Q: What stands out at this site on ribosome-binding factor A, from an unclassified Acidobacteriota bacterium?

A: A phenylalanine in a loop, offering its aromatic ring to a binder. Beside it lie strands and, farther along, a helix near the target's C-terminus. All structures and outcomes here are computed predictions, plausible estimates rather than measured results.

Q: Here are the sequences.

Target: MRERGHRAERVAELIREELGELLQCEVKDPRVGFATVIAVHVSADMRTARVAVSILGDESQKKQSMEGLASARNYLRHELAQRLGLRHVPAMVFELDRTEESAQRIEELLRQSRNKP

Starting minibinder: MAELIREIKEVFEEMVREGKAVLERYPEKGGDDVRRLASIIEALEELVEILEALEENADNLSPEERELLRKLSLMAEQAPKTFANYLERFEERQ

Folding the sequences together gives this model.
């Protein structure tokens, strides 16, 4: 049977999809405000998953949300294992993706382009 | 491509409308909850502006703009339910 790539890459795709749903529905911590899963990278040994999340809000809210995600880490890992049918889900490390900061810079460039007749 | 950009923009626009409607029901200012919701709404409005600019050049997006659009598409897939839950919890705390 052919695989589309490494097993780690496939597991990362599954985690991204299911974790996104879990954050929508199952995480009740008010500190985890508005978090979106942007990307997941699973290490080659399948032990660690780096999860990039984007959080809308000011810096205080971003910090609180990251703390809330860290607190929910074991719960989320347990839920992922059940949903994916895996005996062991990689340990998750949450990283902040600063899409908002990148978007502002690109917006400035696009506004300059829009000023032509 | 312009249809995709417009669909994503409409998702964020609806979220802005929903967030503003909730915020208007609780006009007391200075609370941390209110400031956090206002900050989220401002961020959503900025994303709408970016999507409007991308829409104007939909057929000539740079690789950088395409990557941004990819990230915004992912956000639009997840964001409506997450924000609805956030707004529900916001109101429960009021």
């Amino acid at each position: 049977m052919r695989e589309r790539g490494h097993r780690a890459e496939r597991v990362a795709e599954l985690i991204r999809e299911e974790l996104g749903e879990l954050l929508q529905c199952e995480v009740k911590d008010p500190r985890v405000g508005f978090a979106t899963v942007i990307a997941v990278h699973v290490s080659a040994d399948m032990r660690t998953a780096r999860v990039a999340v984007s959080i809308l809000g000011d810096e205080s809210q971003k910090k609180q949300s990251m703390e809330g995600l860290a607190s929910a880490r074991n719960y989320l890992r347990h839920e992922l294992a059940q949903r994916l049918g895996l005996r062991h889900v990689p340990a998750m490390v949450f990283e902040l993706d600063r899409t908002e900061e990148s978007a502002q810079r690109i917006e400035e460039l696009l506004r300059q382009s829009r000023n032509k007749p | 491509m312009a249809e995709l950009i417009r669909e994503i923009k409409e998702v964020f626009e609806e979220m802005v409308r929903e967030g503003k409607a909730v915020l208007e029901r609780y006009p007391e200012k200075g609370g941390d909850d209110v400031r956090r919701l206002a900050s989220i709404i401002e961020a959503l409005e900025e994303l709408v502006e970016i999507l409007e600019a991308l829409e104007e050049n939909a057929d000539n997006l740079s690789p950088e703009e395409r990557e941004l659009l990819r990230k915004l598409s992912l956000m639009a897939e997840q964001a409506p339910k997450t924000f609805a839950n956030y707004l529900e919890r916001f109101e429960e705390r009021q």

How do they meet?

A: The binder's second and third helices do most of the work. Its I40, A79, T82 and F83 gather around that phenylalanine, the target's F34, while its I50, A53 and L68 meet the target helix carrying A103, I106 and L110.

Q: What does K81H, in the binder's third helix, do?

A: It ranks about the same as the start. Histidine rests against the target's Q24 just as lysine does, so a full positive charge seems unnecessary here. The mutation is not kept.

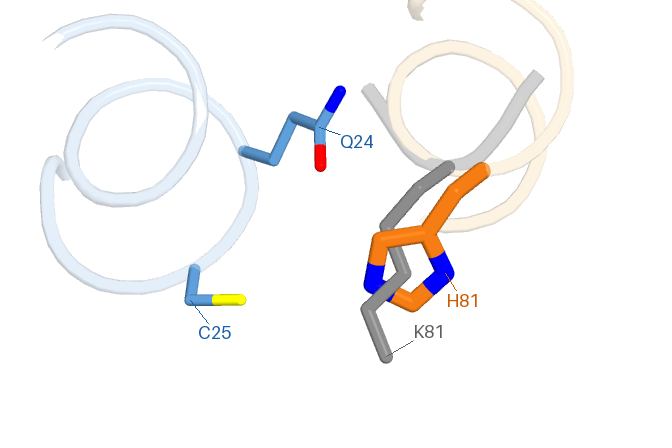
K81H near the target's Q24 and C25, with the old side chain in gray, the new one in orange and target residues in blue. Only one of the repeated predictions is pictured each time, with dashes for its possible hydrogen bonds; only those that persist from model to model count as bonds in the text.

Q: And E64W, M75Y and T82Y together, along the same helix?

A: That variant is far less likely to bind, by the model. In the start, E64 touches the target's I106, M75 lies on T36 and L56, and T82 on Q24 and F34. With the aromatic replacements, no reliable binding arrangement emerges. Crowding is plausible, but no single mutation can be blamed.

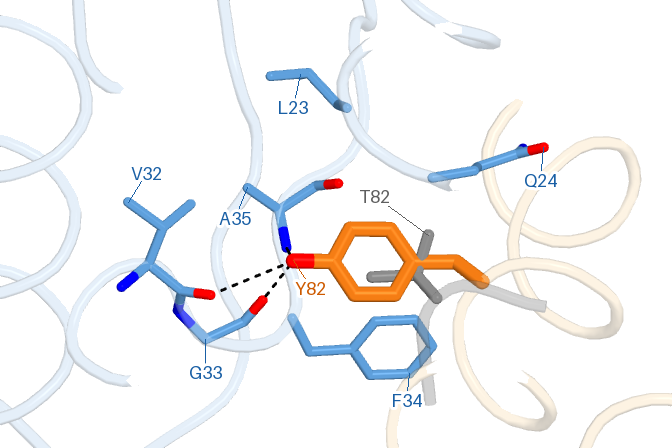
T82Y with the target's L23, Q24, F34 and neighbors.

Q: How does K71I, also in the third helix, fare?

A: Its ranking is essentially unchanged. Lysine lies against the target's I38 and forms a salt bridge with D97. Isoleucine gives up that bridge, keeps I38 and adds T99, so nonpolar contact may roughly repay the lost charge pair. The start remains the current lead.

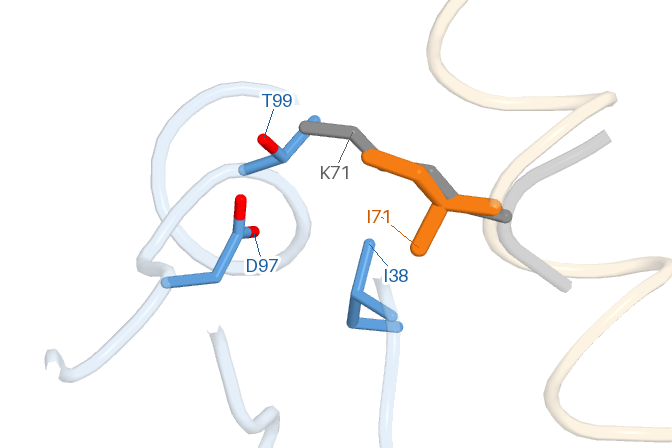
K71I beside the target's I38, D97 and T99.

Q: What about S39I and E46Q in the second helix, with A79V in the third?

A: This variant is predicted to bind much more tightly. Position 39 trades a hydrogen bond to the target's D58 backbone for packing against G57 and D58. Position 46 loses its hydrogen bond to Q104 and has no consistent partner. V79 retains alanine's contact with F34 and also reaches L56.

Fuller nonpolar coverage of these loops may explain the gain, though the mutations' shares cannot be separated. Elsewhere, the binder's Y86 gains F34 and its E64 gains R105, while its M15, R36 and K81 lose contacts. All three mutations carry forward in the current lead.

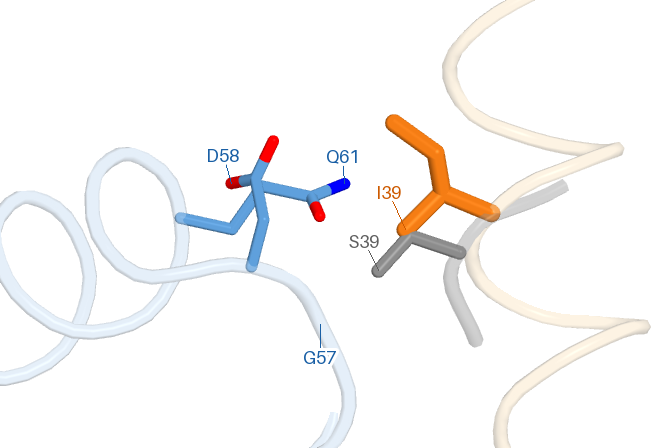
S39I next to the target's G57, D58 and Q61.

Q: What happens with M75E, midway along the third helix?

A: It is computed to be strongly unfavorable. Methionine covers the target's T36 and L56, whereas with glutamate the model cannot place the binder with confidence. Burying a carboxylate against a largely nonpolar surface probably costs too much, since it must shed water without gaining a charged partner.

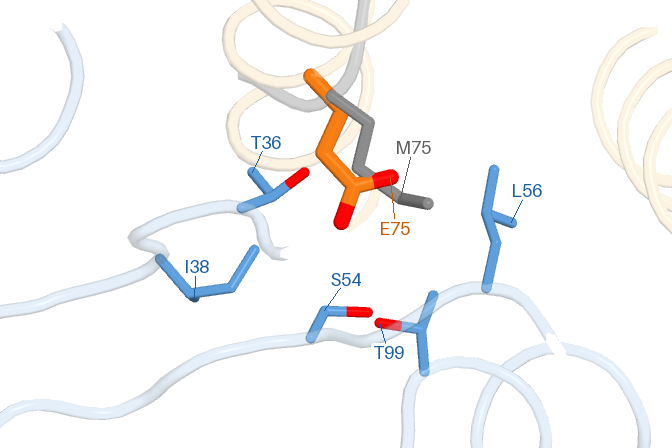
M75E, overlaid on the earlier design's pose, with the target's T36, I38 and L56.

Q: Does the charge reversal E65K matter?

A: Hardly, as it ranks level with the current lead, which stays. Glutamate contacts the target's I106 and L109, and lysine contacts I106 and L110. Either can lay its carbon stem against this helix, which may be why the charge matters little.

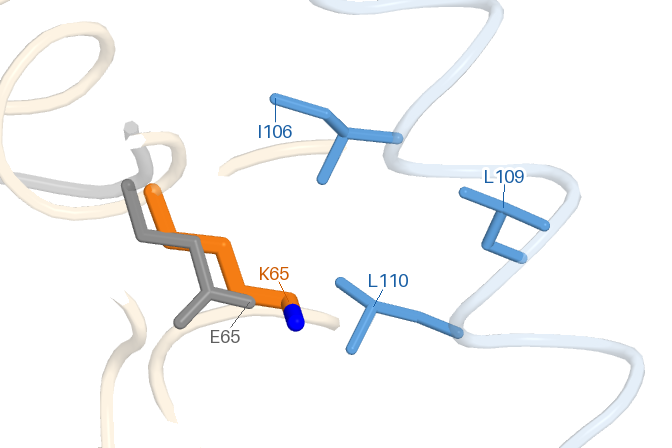
E65K alongside the target's I106, L109 and L110.

Q: How about K71Y?

A: The variant ranks far worse. Tyrosine keeps the target's I38, adds T99 and makes hydrogen bonds to S54 and E100, but the salt bridge to D97 goes, as does the one between the binder's E64 and the target's R105. Isoleucine gives up D97 without penalty, so the bulky ring is a likelier culprit. New hydrogen bonds do not guarantee a better fit.

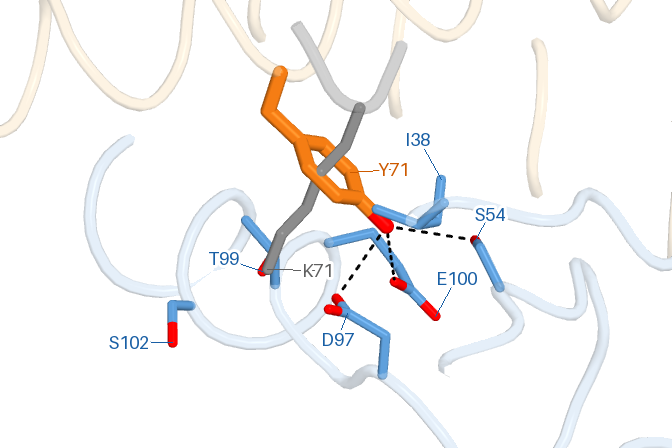
K71Y among the target's I38, S54, D97, T99 and E100.

Q: And Y86F, toward the binder's C-terminus?

A: Predicted binding barely moves. Both rings sit against the target's F34, suggesting that the hydroxyl contributes little. The binder's E64 again parts from R105, this time at no evident cost. The current lead keeps its tyrosine.

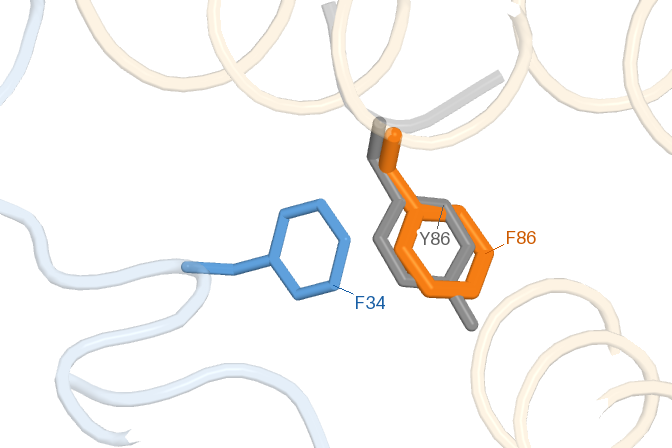
Y86F against the target's F34.

Q: What does V79M do?

A: It is predicted to bind more weakly. Methionine holds on to the target's F34 and L56 and adds T36, but the binder's Q78 loses its hydrogen bond to the V37 backbone, and I39 leaves D58. The longer side chain may wedge its neighbors away from their partners.

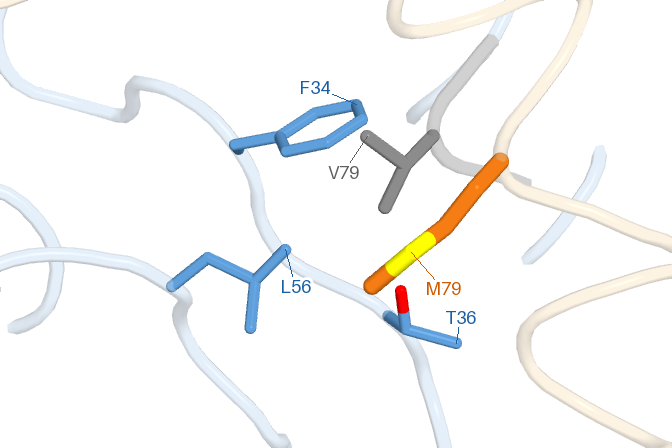
V79M with the target's F34, T36 and L56.

Q: What comes of I50A and A53G in the second helix, plus L72M in the third?

A: The combination ranks worse. A50 still meets the target's A103 with a smaller side chain, and G53 only grazes L110, where alanine packs properly. Position 72 stays marginal, brushing A103 instead of T99. Thinner packing and glycine's poor helix propensity are possible causes, though neither is isolated.

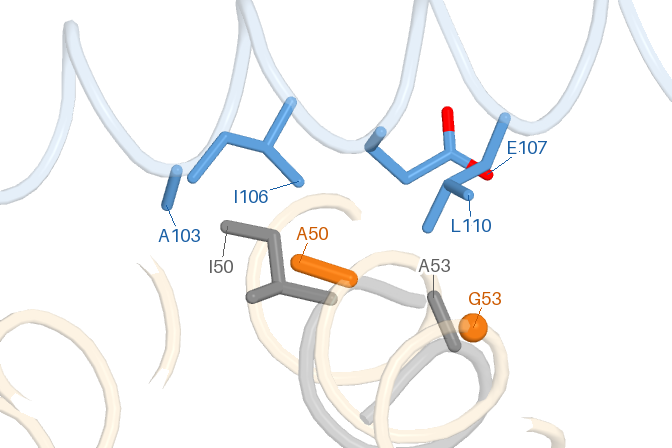
I50A and A53G facing the target's A103, I106, E107 and L110.

Q: And A53W alone?

A: By the model, it is less likely to bind. Tryptophan touches the target's L110, as alanine does, and finds no further partner, while the binder's E64 loses R105. The contacts do not clearly explain the drop; the ring may be too large between these helices.

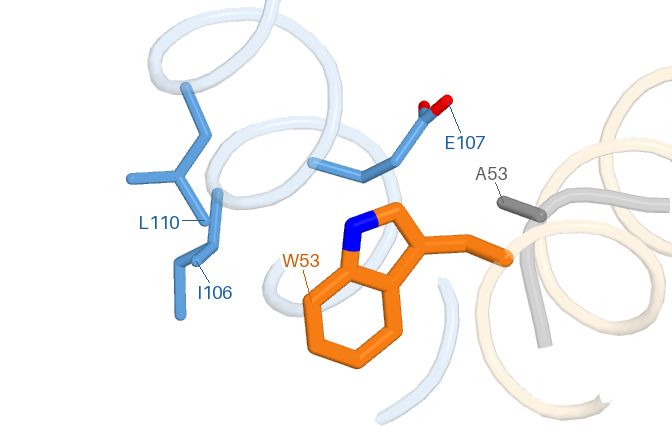
A53W near the target's I106, E107 and L110.

Q: How do E77P, F83S and R89L fare, all in the third helix?

A: Together they are computed to be unfavorable. Position 77 only skims the target's Q24 before and after, and 89 has no lasting contact either way. S83 still touches F34, but with much less surface than a ring offers. That loss, or proline disturbing the helix, could outweigh a new salt bridge from the binder's R35 to the target's D58.

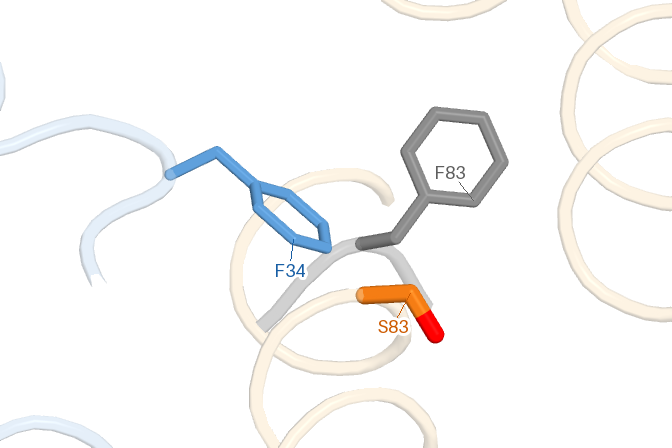
F83S beside the target's F34.

Q: What about I50M, E64D and Q78R?

A: This variant ranks below the current lead. M50 keeps the target's A103, while the shorter D64 loses the R105 salt bridge and scarcely reaches I106. Q78 lies on the target's T36 and hydrogen-bonds to the V37 backbone. Arginine retains T36 but drops that bond, engaging E17, G20 and Q24 instead. The exchange may be a poor one, though the other mutations cloud the reading.

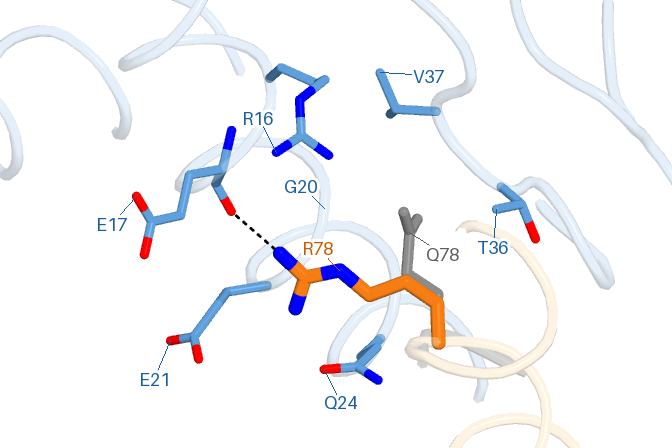
Q78R with the target's E17, G20, Q24, T36 and V37.

Q: Does L72I change anything?

A: It is computed to be about neutral and is not adopted. Leucine only brushes the target's T99, and isoleucine has no regular partner, so there seems to be little contact to lose.

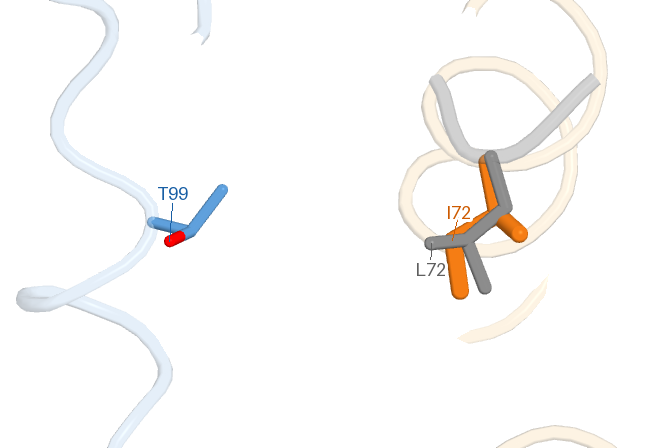
L72I near the target's T99.

Q: And Q78N, which shortens the side chain by one carbon?

A: Predicted binding is much weaker. Asparagine still lies on the target's T36, but it hydrogen-bonds to Q24 instead of the V37 backbone, and the binder's E64 loses R105. The amide chemistry is unchanged, so reach is the likely issue: glutamine seems just long enough to meet the strand's backbone.

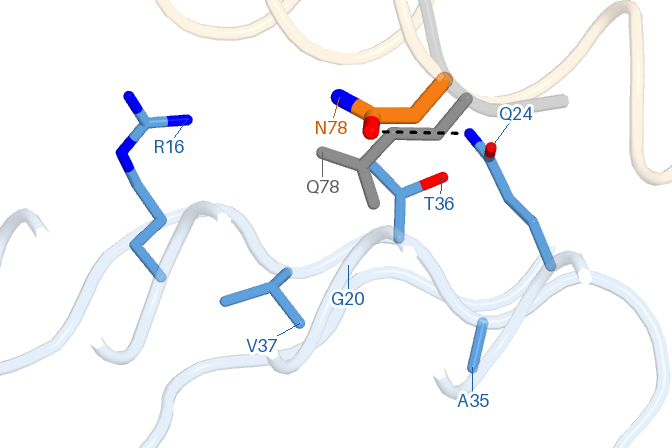
Q78N with the target's Q24, T36 and V37.

Q: What is the result of E65Y, E77K and Q78F?

A: They rank worse as a set. Y65 contacts the target's I106 and L110 in place of I106 and L109, and K77 gains a salt bridge to E17. F78 settles against G20, with its backbone bonding to Q24, but leaves T36, and its ring cannot hydrogen-bond to V37. That fits the picture from Q78N, without singling out this mutation.

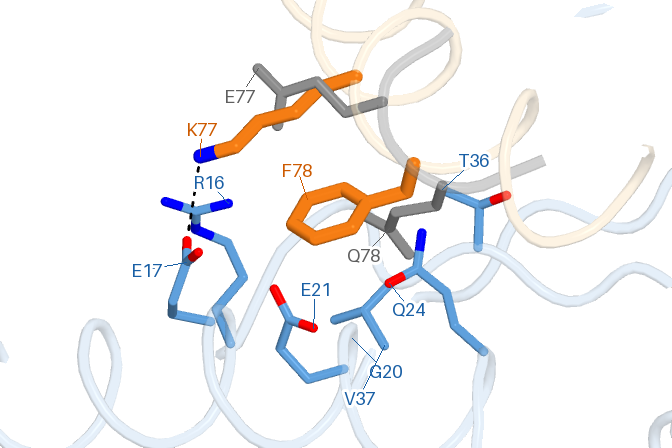
Q78F and E77K near the target's E17, G20, Q24, T36 and V37.

Q: How about E64Q, L68M and L72Y?

A: The variant is about as likely to bind as the current lead, by the model, and does not replace it. Q64 gives up the salt bridge to the target's R105, position 68 moves from I106 to L109, and Y72 just grazes E100. The binder's K71 gains a hydrogen bond to T99. This stretch appears tolerant, although the effects could be cancelling.

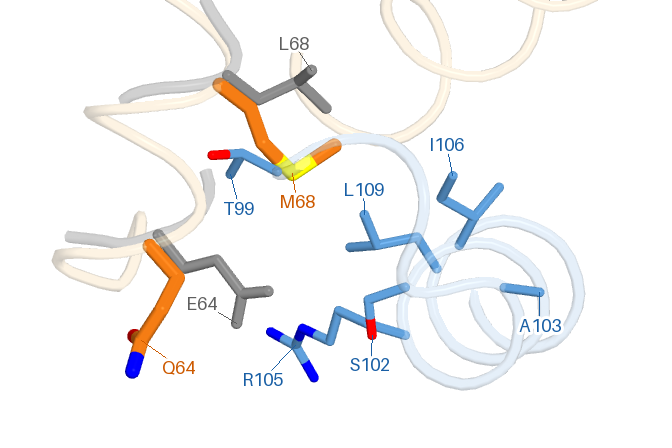
L68M and E64Q along the target's R105, I106 and L109.

Q: And E64F, Q78N and V79F?

A: That combination is computed to be highly unfavorable. F64 swaps the target's R105 for I106, N78 lacks the V37 bond, and F79 adds T36 to F34 and L56. The binder shifts on the target, and its M75 comes off T36. Q78N alone already brings a large drop, so the rings' share is uncertain.

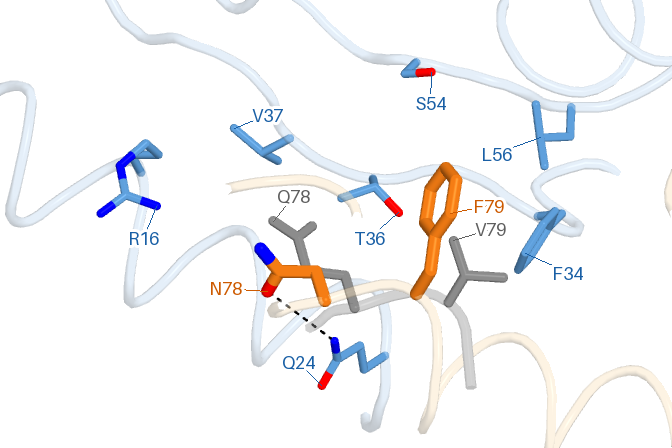
Q78N and V79F with the target's Q24, F34, T36, V37 and L56.

Q: What does K71V do?

A: It ranks better and becomes the current lead. Valine gives up the target's D97 and nestles against I38 and T99. Elsewhere, the binder's L68 reaches T99, Q46 hydrogen-bonds to Q104 and E49 pairs with R111, while E64 loses R105.

A compact side chain may let the surfaces settle together, which would also fit tyrosine's poor ranking. Isoleucine touches the same residues without a gain, but it is larger and sits in the starting design, so that comparison is imperfect.

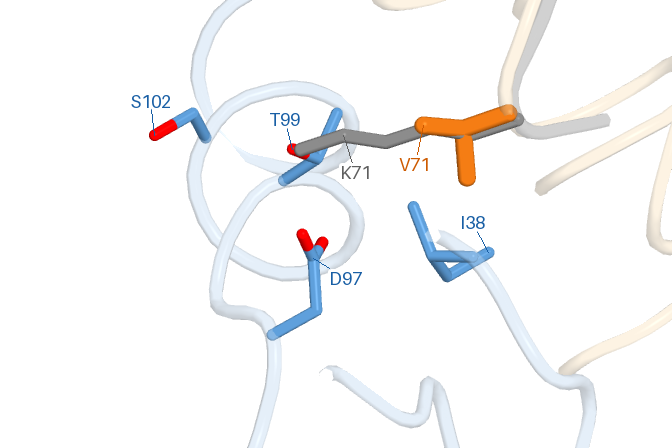
K71V beside the target's I38, D97 and T99.

Q: Which design is best overall?

A: The one carrying S39I, E46Q, K71V and A79V. It ranks far better than the start, and its interface is predicted with confidence.

Final minibinder: MAELIREIKEVFEEMVREGKAVLERYPEKGGDDVRRLAIIIEALEQLVEILEALEENADNLSPEERELLRVLSLMAEQVPKTFANYLERFEERQ

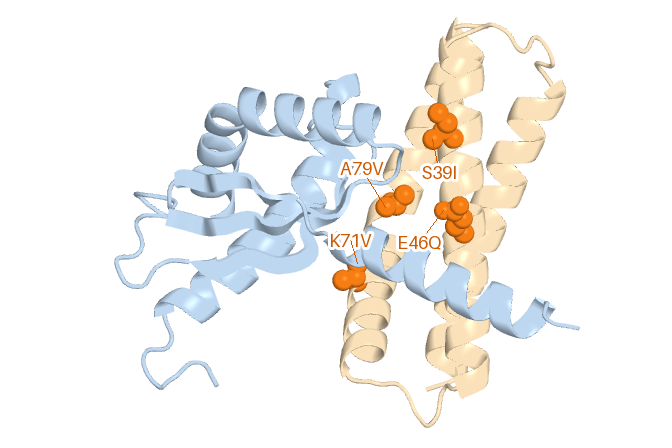
The whole final complex, with the target in pale blue, the binder in pale orange and side chains that differ from the start as orange spheres.

Q: So what does this target want from a binder?

A: The predictions favor nonpolar cover over the target's F34 and L56, supplied by the binder's I40, A43, L44, T82, F83 and a ring at 86, with I39 against the D58 loop. Along the target's strand, they favor a compact valine at 71 against I38, methionine at 75 on T36, and glutamine at 78 to reach the V37 backbone. Valine is preferred to methionine at 79, although its contacts do not persist in the final model. Against the target's helix, I50 and a small A53 suit A103 and L110.

The changes to avoid are a negative charge at 75, a shorter amide at 78, and bulky replacements at 53, 71 or 79. Positions 65, 72 and 81 look more forgiving, and the salt bridges to the target's D97 and R105 appear dispensable.